# Fitting a helical minibinder to a DUF4844 protein

The starting design is a 70-residue minibinder that lays two helices against a mostly helical patch of its target, a DUF4844 domain-containing protein from Hymenobacter.

Target sequence: MQTTLFQKLESYVTRNNFPLADWDQRGLMPSSEETQQEMQVALVDFLRFLQSCIATLAPGSKPLTLAVQEYLEEWDIIEFDTEEREYLYDLACEILLIVGVNPDDISI

Starting binder: MRALRELEFLSRLFRVAFRYVDRAILEIKEELEKGGDPDYIEELIEQIISYLETMREIVEEMRRVIEEAQ

This is the structural model for those sequences.
């Protein structure tokens, strides 16, 4: 049954992905509330993309890896600063493991 | 039915993989003009093989989508 992967991705849509403790653990001052909301929008866009992919593509498959690579090359996060983009990529890597894509297979 | 949407998605993904194969073939041609580093050419060949396997998997998904729509 594939509904559990969809639900695991959905849990990231609804949770706080940028809690104060995680900024502190990274050695960073938290970005503004407005910027964190923009980061959440970018992350949700990626999550929805993955949810749509797994309806057709098997988890861990080569086509899924290719689709992810193409998405991340065009991921609209250039307006965030370096630390914010690193945070987003770390979350993206965590999420990719859920759908069986090895982040080492992605050229980003 | 969502079959048409799935086939459109799979077709786009196939074209992406095909573009990478086409690019790698062009890069092999250019490398041969420079004297042809065999290690680099072998790396490009391995990339082509991987993308061809991806294309084959995409075709298998297309077949599945068509069969389920019948």
């Amino acid at each position: 049954m594939q509904t559990t992967l969809f639900q695991k991705l959905e849990s990231y849509v609804t949770r706080n992905n940028f809690p104060l403790a995680d900024w502190d653990q990274r050695g960073l001052m938290p970005s503004s509330e407005e910027t964190q909301q923009e980061m959440q929008v970018a992350l949700v866009d990626f999550l929805r993309f993955l949810q749509s992919c797994i309806a057709t593509l098997a988890p861990g498959s080569k086509p899924l890896t290719l689709a992810v690579q193409e998405y991340l090359e065009e991921w609209d996060i250039i307006e965030f600063d370096t630390e914010e983009r690193e945070y987003l990529y770390d979350l993206a890597c965590e999420i990719l493991l859920i759908v069986g894509v090895n982040p080492d297979d992605i050229s980003i | 039915m969502r079959a048409l949407r799935e086939l459109e998605f799979l077709s786009r993904l196939f074209r992406v993989a095909f573009r990478y194969v086409d690019r790698a073939i062009l890069e092999i041609k250019e490398e041969l003009e420079k004297g042809g580093d065999p290690d680099y050419i072998e790396e490009l060949i391995e990339q082509i093989i991987s993308y061809l396997e991806t294309m084959r998997e995409i075709v298998e998904e297309m077949r599945r989508v068509i069969e389920e729509a019948q």

On the binder's first helix, F9, L10, L13 and V16 form a hydrophobic stripe over target T56, L57, P63, L66 and A67. At one end, binder E6 hydrogen-bonds to target T56; at the other, binder R19 and Y20 meet the acidic edge formed by target E70 and E73. The second helix gathers E53, T54, E57 and I58 around target K62 and P63.

All structures and effects here are computed, and none has experimental confirmation. Each candidate is made from the working design, the best so far, and compared with it. Residues are the binder's unless marked as the target's.

## The hydrophobic stripe and its borders

What would you expect V16→N, R19→H and T54→Y to do to binding? They are predicted to weaken it. V16 and T54 originally share target L66, while R19 forms a salt bridge with target E70. The candidate has no reliable placement, so lost charge pairing and crowding by tyrosine are only possible causes.

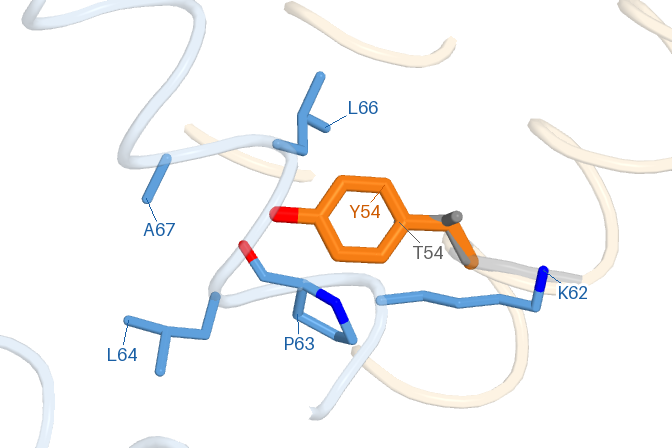
T54→Y overlaid on the earlier pose, with the old side chain gray, the new one orange, and target residues including K62, P63 and L66 blue. Only one of the repeated predictions is pictured each time, with dashes for its possible hydrogen bonds; the description keeps to bonds found in a majority of the models.

Are F9→Y, R19→H and E57→Q harmful or helpful to the complex? Harmful, by prediction. They add a hydroxyl to the ring resting on target T56 and L57, replace the salt-bridging arginine, and remove a negative charge beside target K62. Any of these might matter, and the new contacts are uncertain.

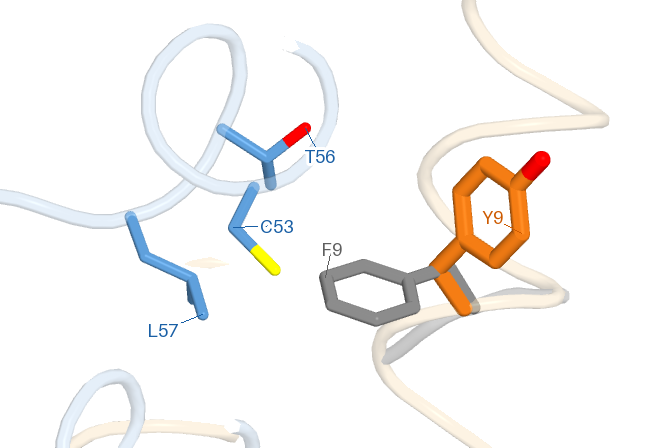
F9→Y overlaid on the earlier pose, beside target C53, T56 and L57.

Are F9→W and V16→W likely to strengthen binding? No, the modelled binding is weaker. Tryptophan may be too bulky where F9 meets target L57 or where V16 meets target L66 and E70, though there is no dependable pose to confirm it.

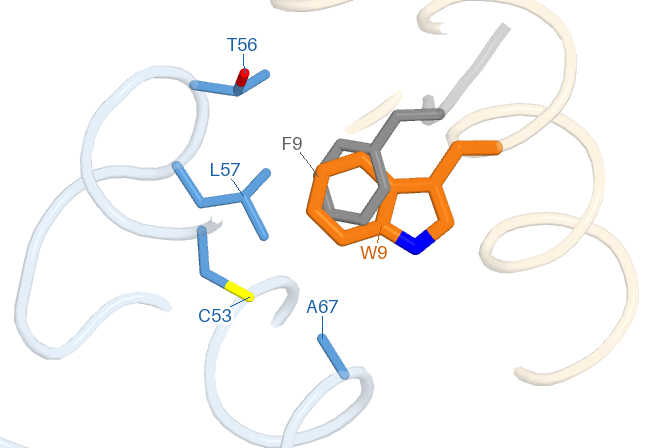
F9→W with target C53, T56, L57 and A67.

How do L13→E and T54→E look for binding? Poor; predicted binding deteriorates. Both original side chains lie against the nonpolar target residues P63 and L66. Burying charges there should be costly, which may be why the candidate finds no clear seat.

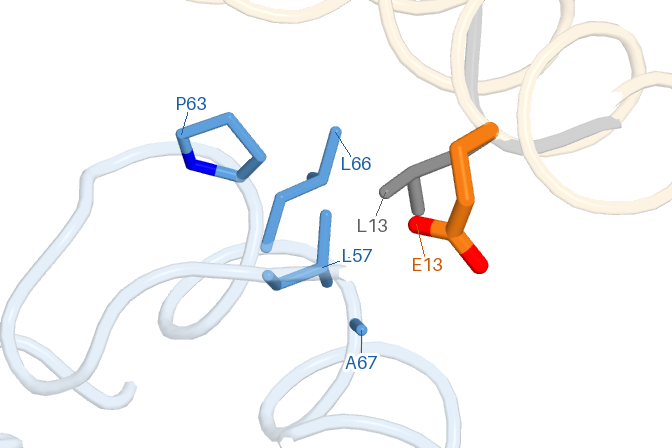
L13→E overlaid on the earlier pose, among target L57, P63, L66 and A67.

## Around target T56 and the acidic edge

What, if anything, should E6→R, E57→Y and E61→D do to binding strength? The prediction is that they lower it. E6 hydrogen-bonds to target T56, which E61 only grazes, and E57 leans on target K62 and P63. The replacements cannot be placed with confidence, so the cause stays open.

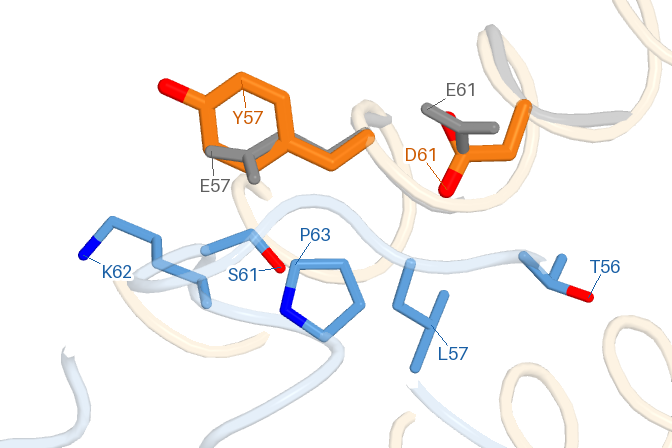
E57→Y and E61→D overlaid on the earlier pose, near target T56, K62 and P63.

Do E6→Q, R12→H and Y40→R hurt or help the complex? They help greatly in the prediction, and this becomes the working design. Q6 keeps the hydrogen bond to target T56 and now nestles against it too. Where R12 had no stable partner, H12 touches and hydrogen-bonds to target E70. Position 40 makes no lasting contact before or after.

Other contacts shift as well. R23 gains a salt bridge to target E73, Y51 reaches target L66, and Y20 meets target Q69 while giving up its hydrogen bond to target E70. L13 leaves target P63 and L66. A better match to the acidic edge plausibly contributes, but no single mutation can take the credit.

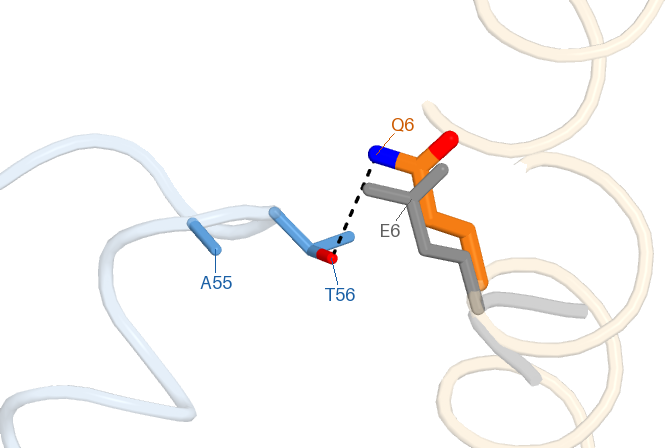
E6→Q beside target A55 and T56.

Are Y20→N, T54→M and E61→T likely to tighten binding? No, they are predicted to weaken it sharply. Y20 covers target L66 and Q69 and hydrogen-bonds to target E73; the shorter N20 holds none of these. M54 keeps target K62 and L66 but loses target P63, and position 61 stays marginal. The R19 and R23 salt bridges and Y51's contact also vanish, suggesting that this whole end loosens.

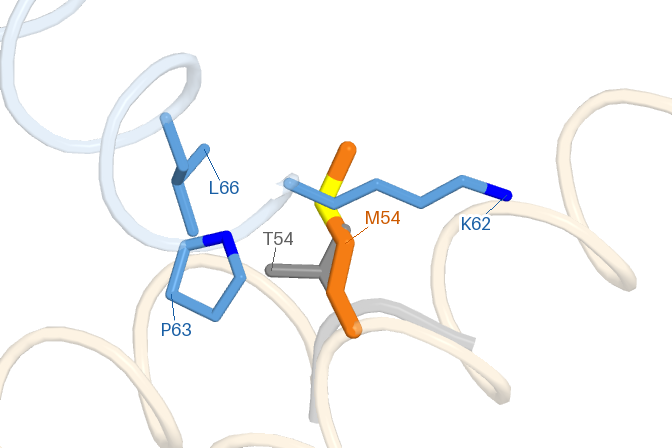
T54→M with target K62, P63 and L66.

How does binding look with F9→W, L13→I and E61→D? Much worse, as computed. In the working design, F9 sits on target C53, T56 and L57, with L13 alongside on target L57 and A67. The new pose is unreliable, but since each swap preserves general chemistry, shape may be what matters.

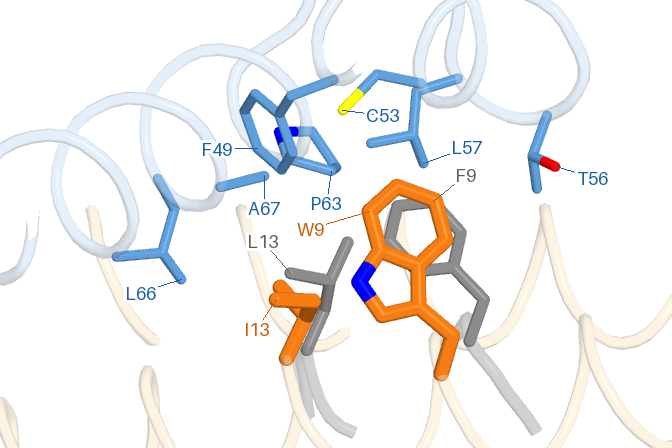
F9→W and L13→I near target C53, T56, L57 and A67.

What would you expect from Q6→R and Y51→E? A large drop in predicted binding. These replace the glutamine bonded to target T56 and the ring lying on target L66. Glutamate is probably a poor partner for leucine, although no trustworthy arrangement emerges to show it.

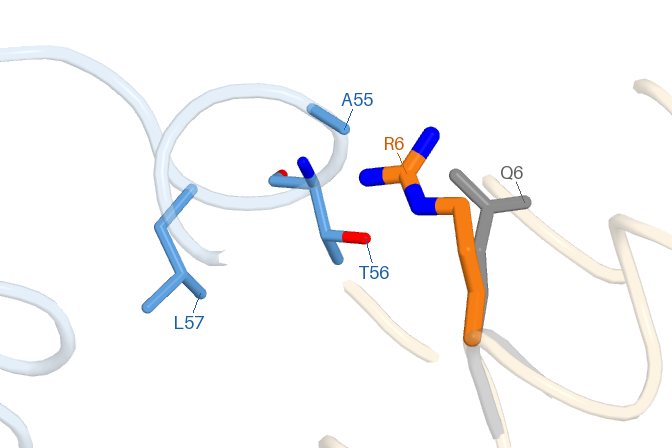
Q6→R overlaid on the earlier pose, near target A55, T56 and L57.

## Binder L10 and its neighbors

Is the combination of F9→W, L10→F and E53→Q harmful or helpful? Very harmful to the modelled complex. W9 retains F9's partners, F10 adds target L57 to L10's contact with target T56, and A17 settles on target L66. Q53 still touches target K62 but cannot form E53's salt bridge. That loss may contribute, though the largely intact contacts do not readily explain so steep a fall.

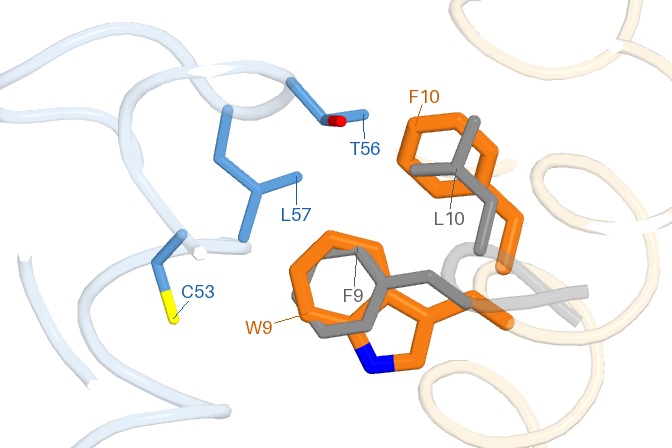
F9→W and L10→F against target C53, T56 and L57.

Should L10→Y and I58→E strengthen binding? No, it is expected to be far weaker. L10 rests on target T56 and I58 on target P63. With the candidate's position unresolved, a charge facing proline and extra bulk beside threonine are both suspects.

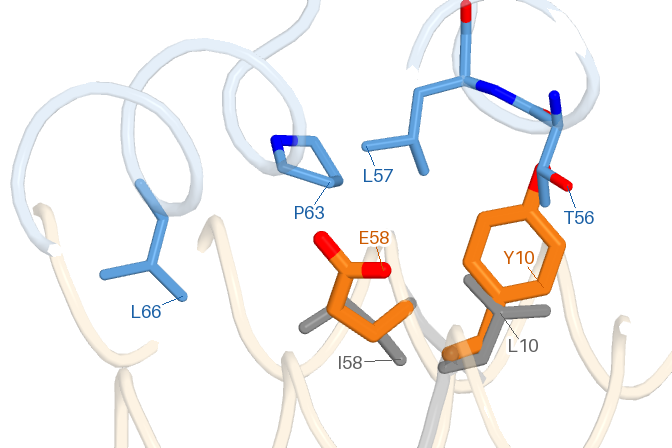
L10→Y and I58→E overlaid on the earlier pose, near target T56, L57 and P63.

How do L10→I, L13→I and R19→K look? Poor, with a large predicted loss. I10 stays on target T56, while I13 keeps target A67 but trades target L57 for P63. K19 only brushes target E70, where arginine made a salt bridge. E53 loses its packing against target K62, and T54 against target L66. A new hydrogen bond from R64 to the backbone of target T56 apparently cannot compensate.

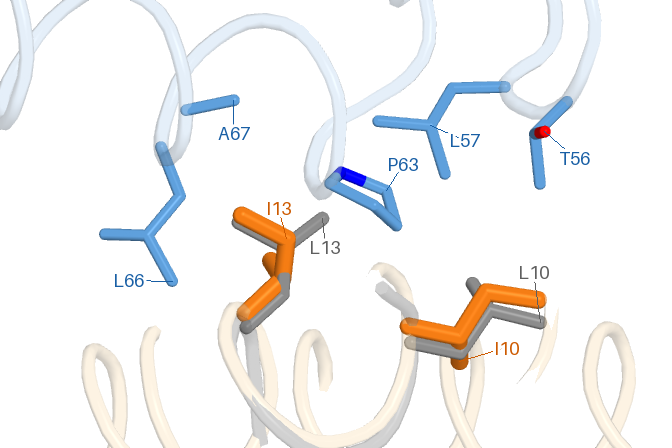
L13→I and L10→I with target T56, L57, P63 and A67.

## Around target K62 and L66

What might K29→E and S50→N do to binding strength? They are predicted to raise it, and both join the working design. S50 hardly reaches target K62, whereas the longer asparagine hydrogen-bonds to it, an amide oxygen being a natural acceptor for lysine. Position 29 has no steady contact either way. The new bond is the likelier explanation, though neither mutation is tested alone.

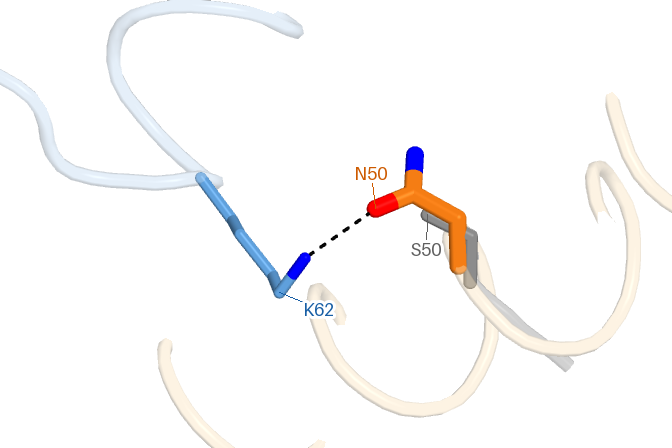
S50→N beside target K62.

Would L13→N and V16→L harm or help the complex? The prediction shows severe harm. Asparagine puts a polar group where L13 meets target L57 and A67, and leucine adds bulk where V16 meets target L66 and E70. Either could spoil the fit, and no firm pose distinguishes them.

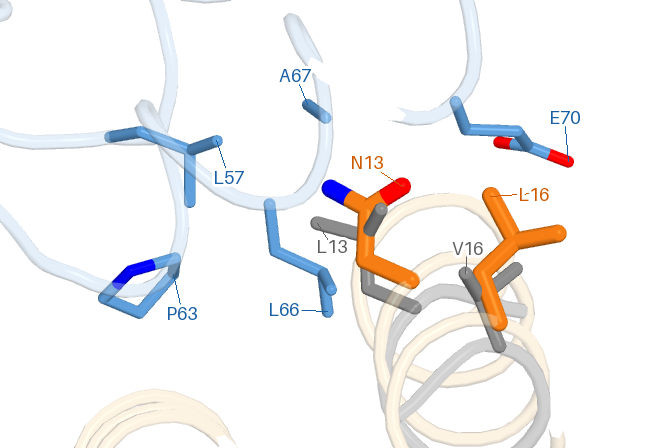
L13→N and V16→L overlaid on the earlier pose, near target L57, L66, A67 and E70.

Are A17→I and N50→G likely to improve binding? No, computed binding falls steeply. A17 just skims target L66 and may lack room to grow. Glycine removes the side chain bonded to target K62 and tends to destabilize helices. Both explanations are tentative, since the candidate cannot be reliably positioned.

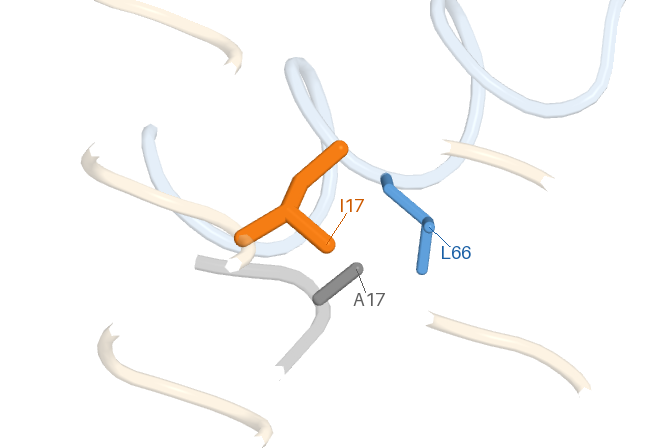
A17→I beside target L66.

How do T54→Y and E61→Y look for binding? Far weaker, by prediction. E61 is peripheral, but T54 fits among target K62, P63 and L66. The new contacts are unclear, though a large ring could plausibly wedge the surfaces apart.

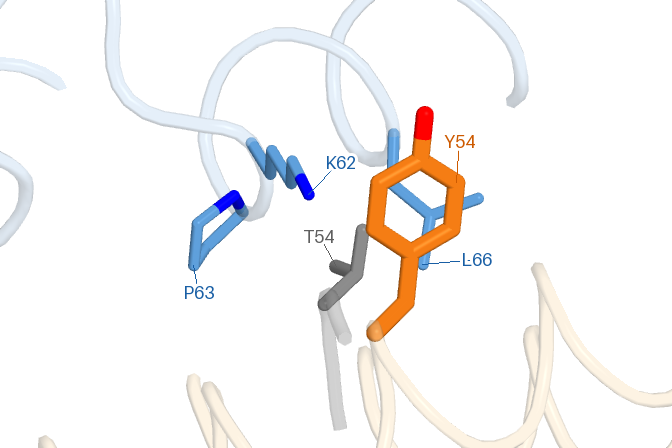
T54→Y with target K62, P63 and L66.

What would you expect L13→R and A17→V to do? They weaken the modelled binding greatly. Arginine brings a long, charged chain to L13's nonpolar site on target L57 and A67, while valine enlarges the side chain near target L66. Charge burial is a reasonable guess, with no convincing pose to check it against.

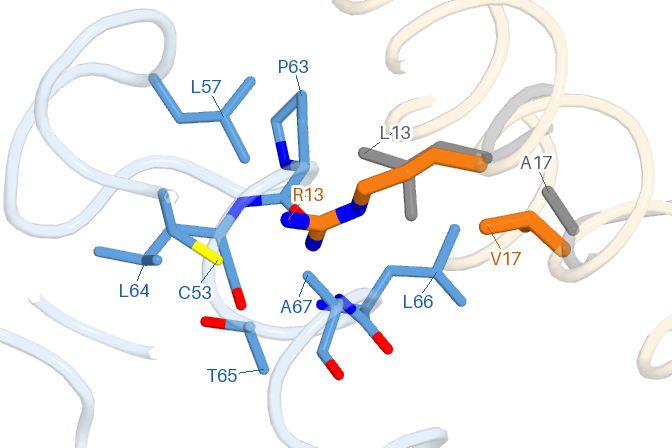
L13→R and A17→V overlaid on the earlier pose, near target L57, P63, L66 and A67.

## The whole interface

The best design carries E6→Q, R12→H, K29→E, Y40→R and S50→N. Its interface is confidently modelled, and its predicted binding is far better than the start's.

Final binder: MRALRQLEFLSHLFRVAFRYVDRAILEIEEELEKGGDPDRIEELIEQIINYLETMREIVEEMRRVIEEAQ

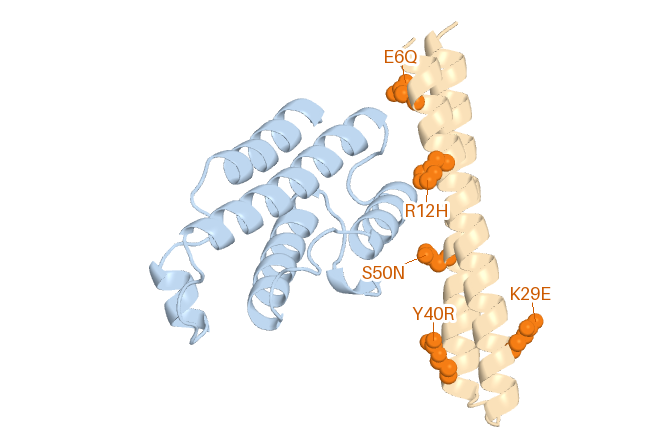
The final complex, with the target pale blue, the binder pale orange, and side chains that differ from the start as orange spheres.

The predictions favor a closely fitted hydrophobic center: F9 and L10 around target T56, L13 on target L57 and A67, V16 and Y51 on target L66, and the compact T54 with I58 on target P63.

Around it, they favor matched polar partners. Q6 hydrogen-bonds to target T56, and R2 to the backbone of target A55. H12 bonds to target E70, while Y20 and the positive R23 engage target E73. Target K62 takes an amide from N50, a negative charge from E53 and a backbone hydrogen bond from E57. R19's earlier salt bridge is not among the final contacts, so it may be dispensable.

The predictions disfavor candidates with larger rings at position 9, aromatics at 10, extra bulk at 16, 17 or 54, a short side chain at 20, or charges at 13, 51 or 58. Even isoleucine at 13 appears only in poorer candidates. Because the mutations always come in groups, these are cautions about each position rather than verdicts. The predicted gains come from keeping the central side chains and adding polar contacts around their rim.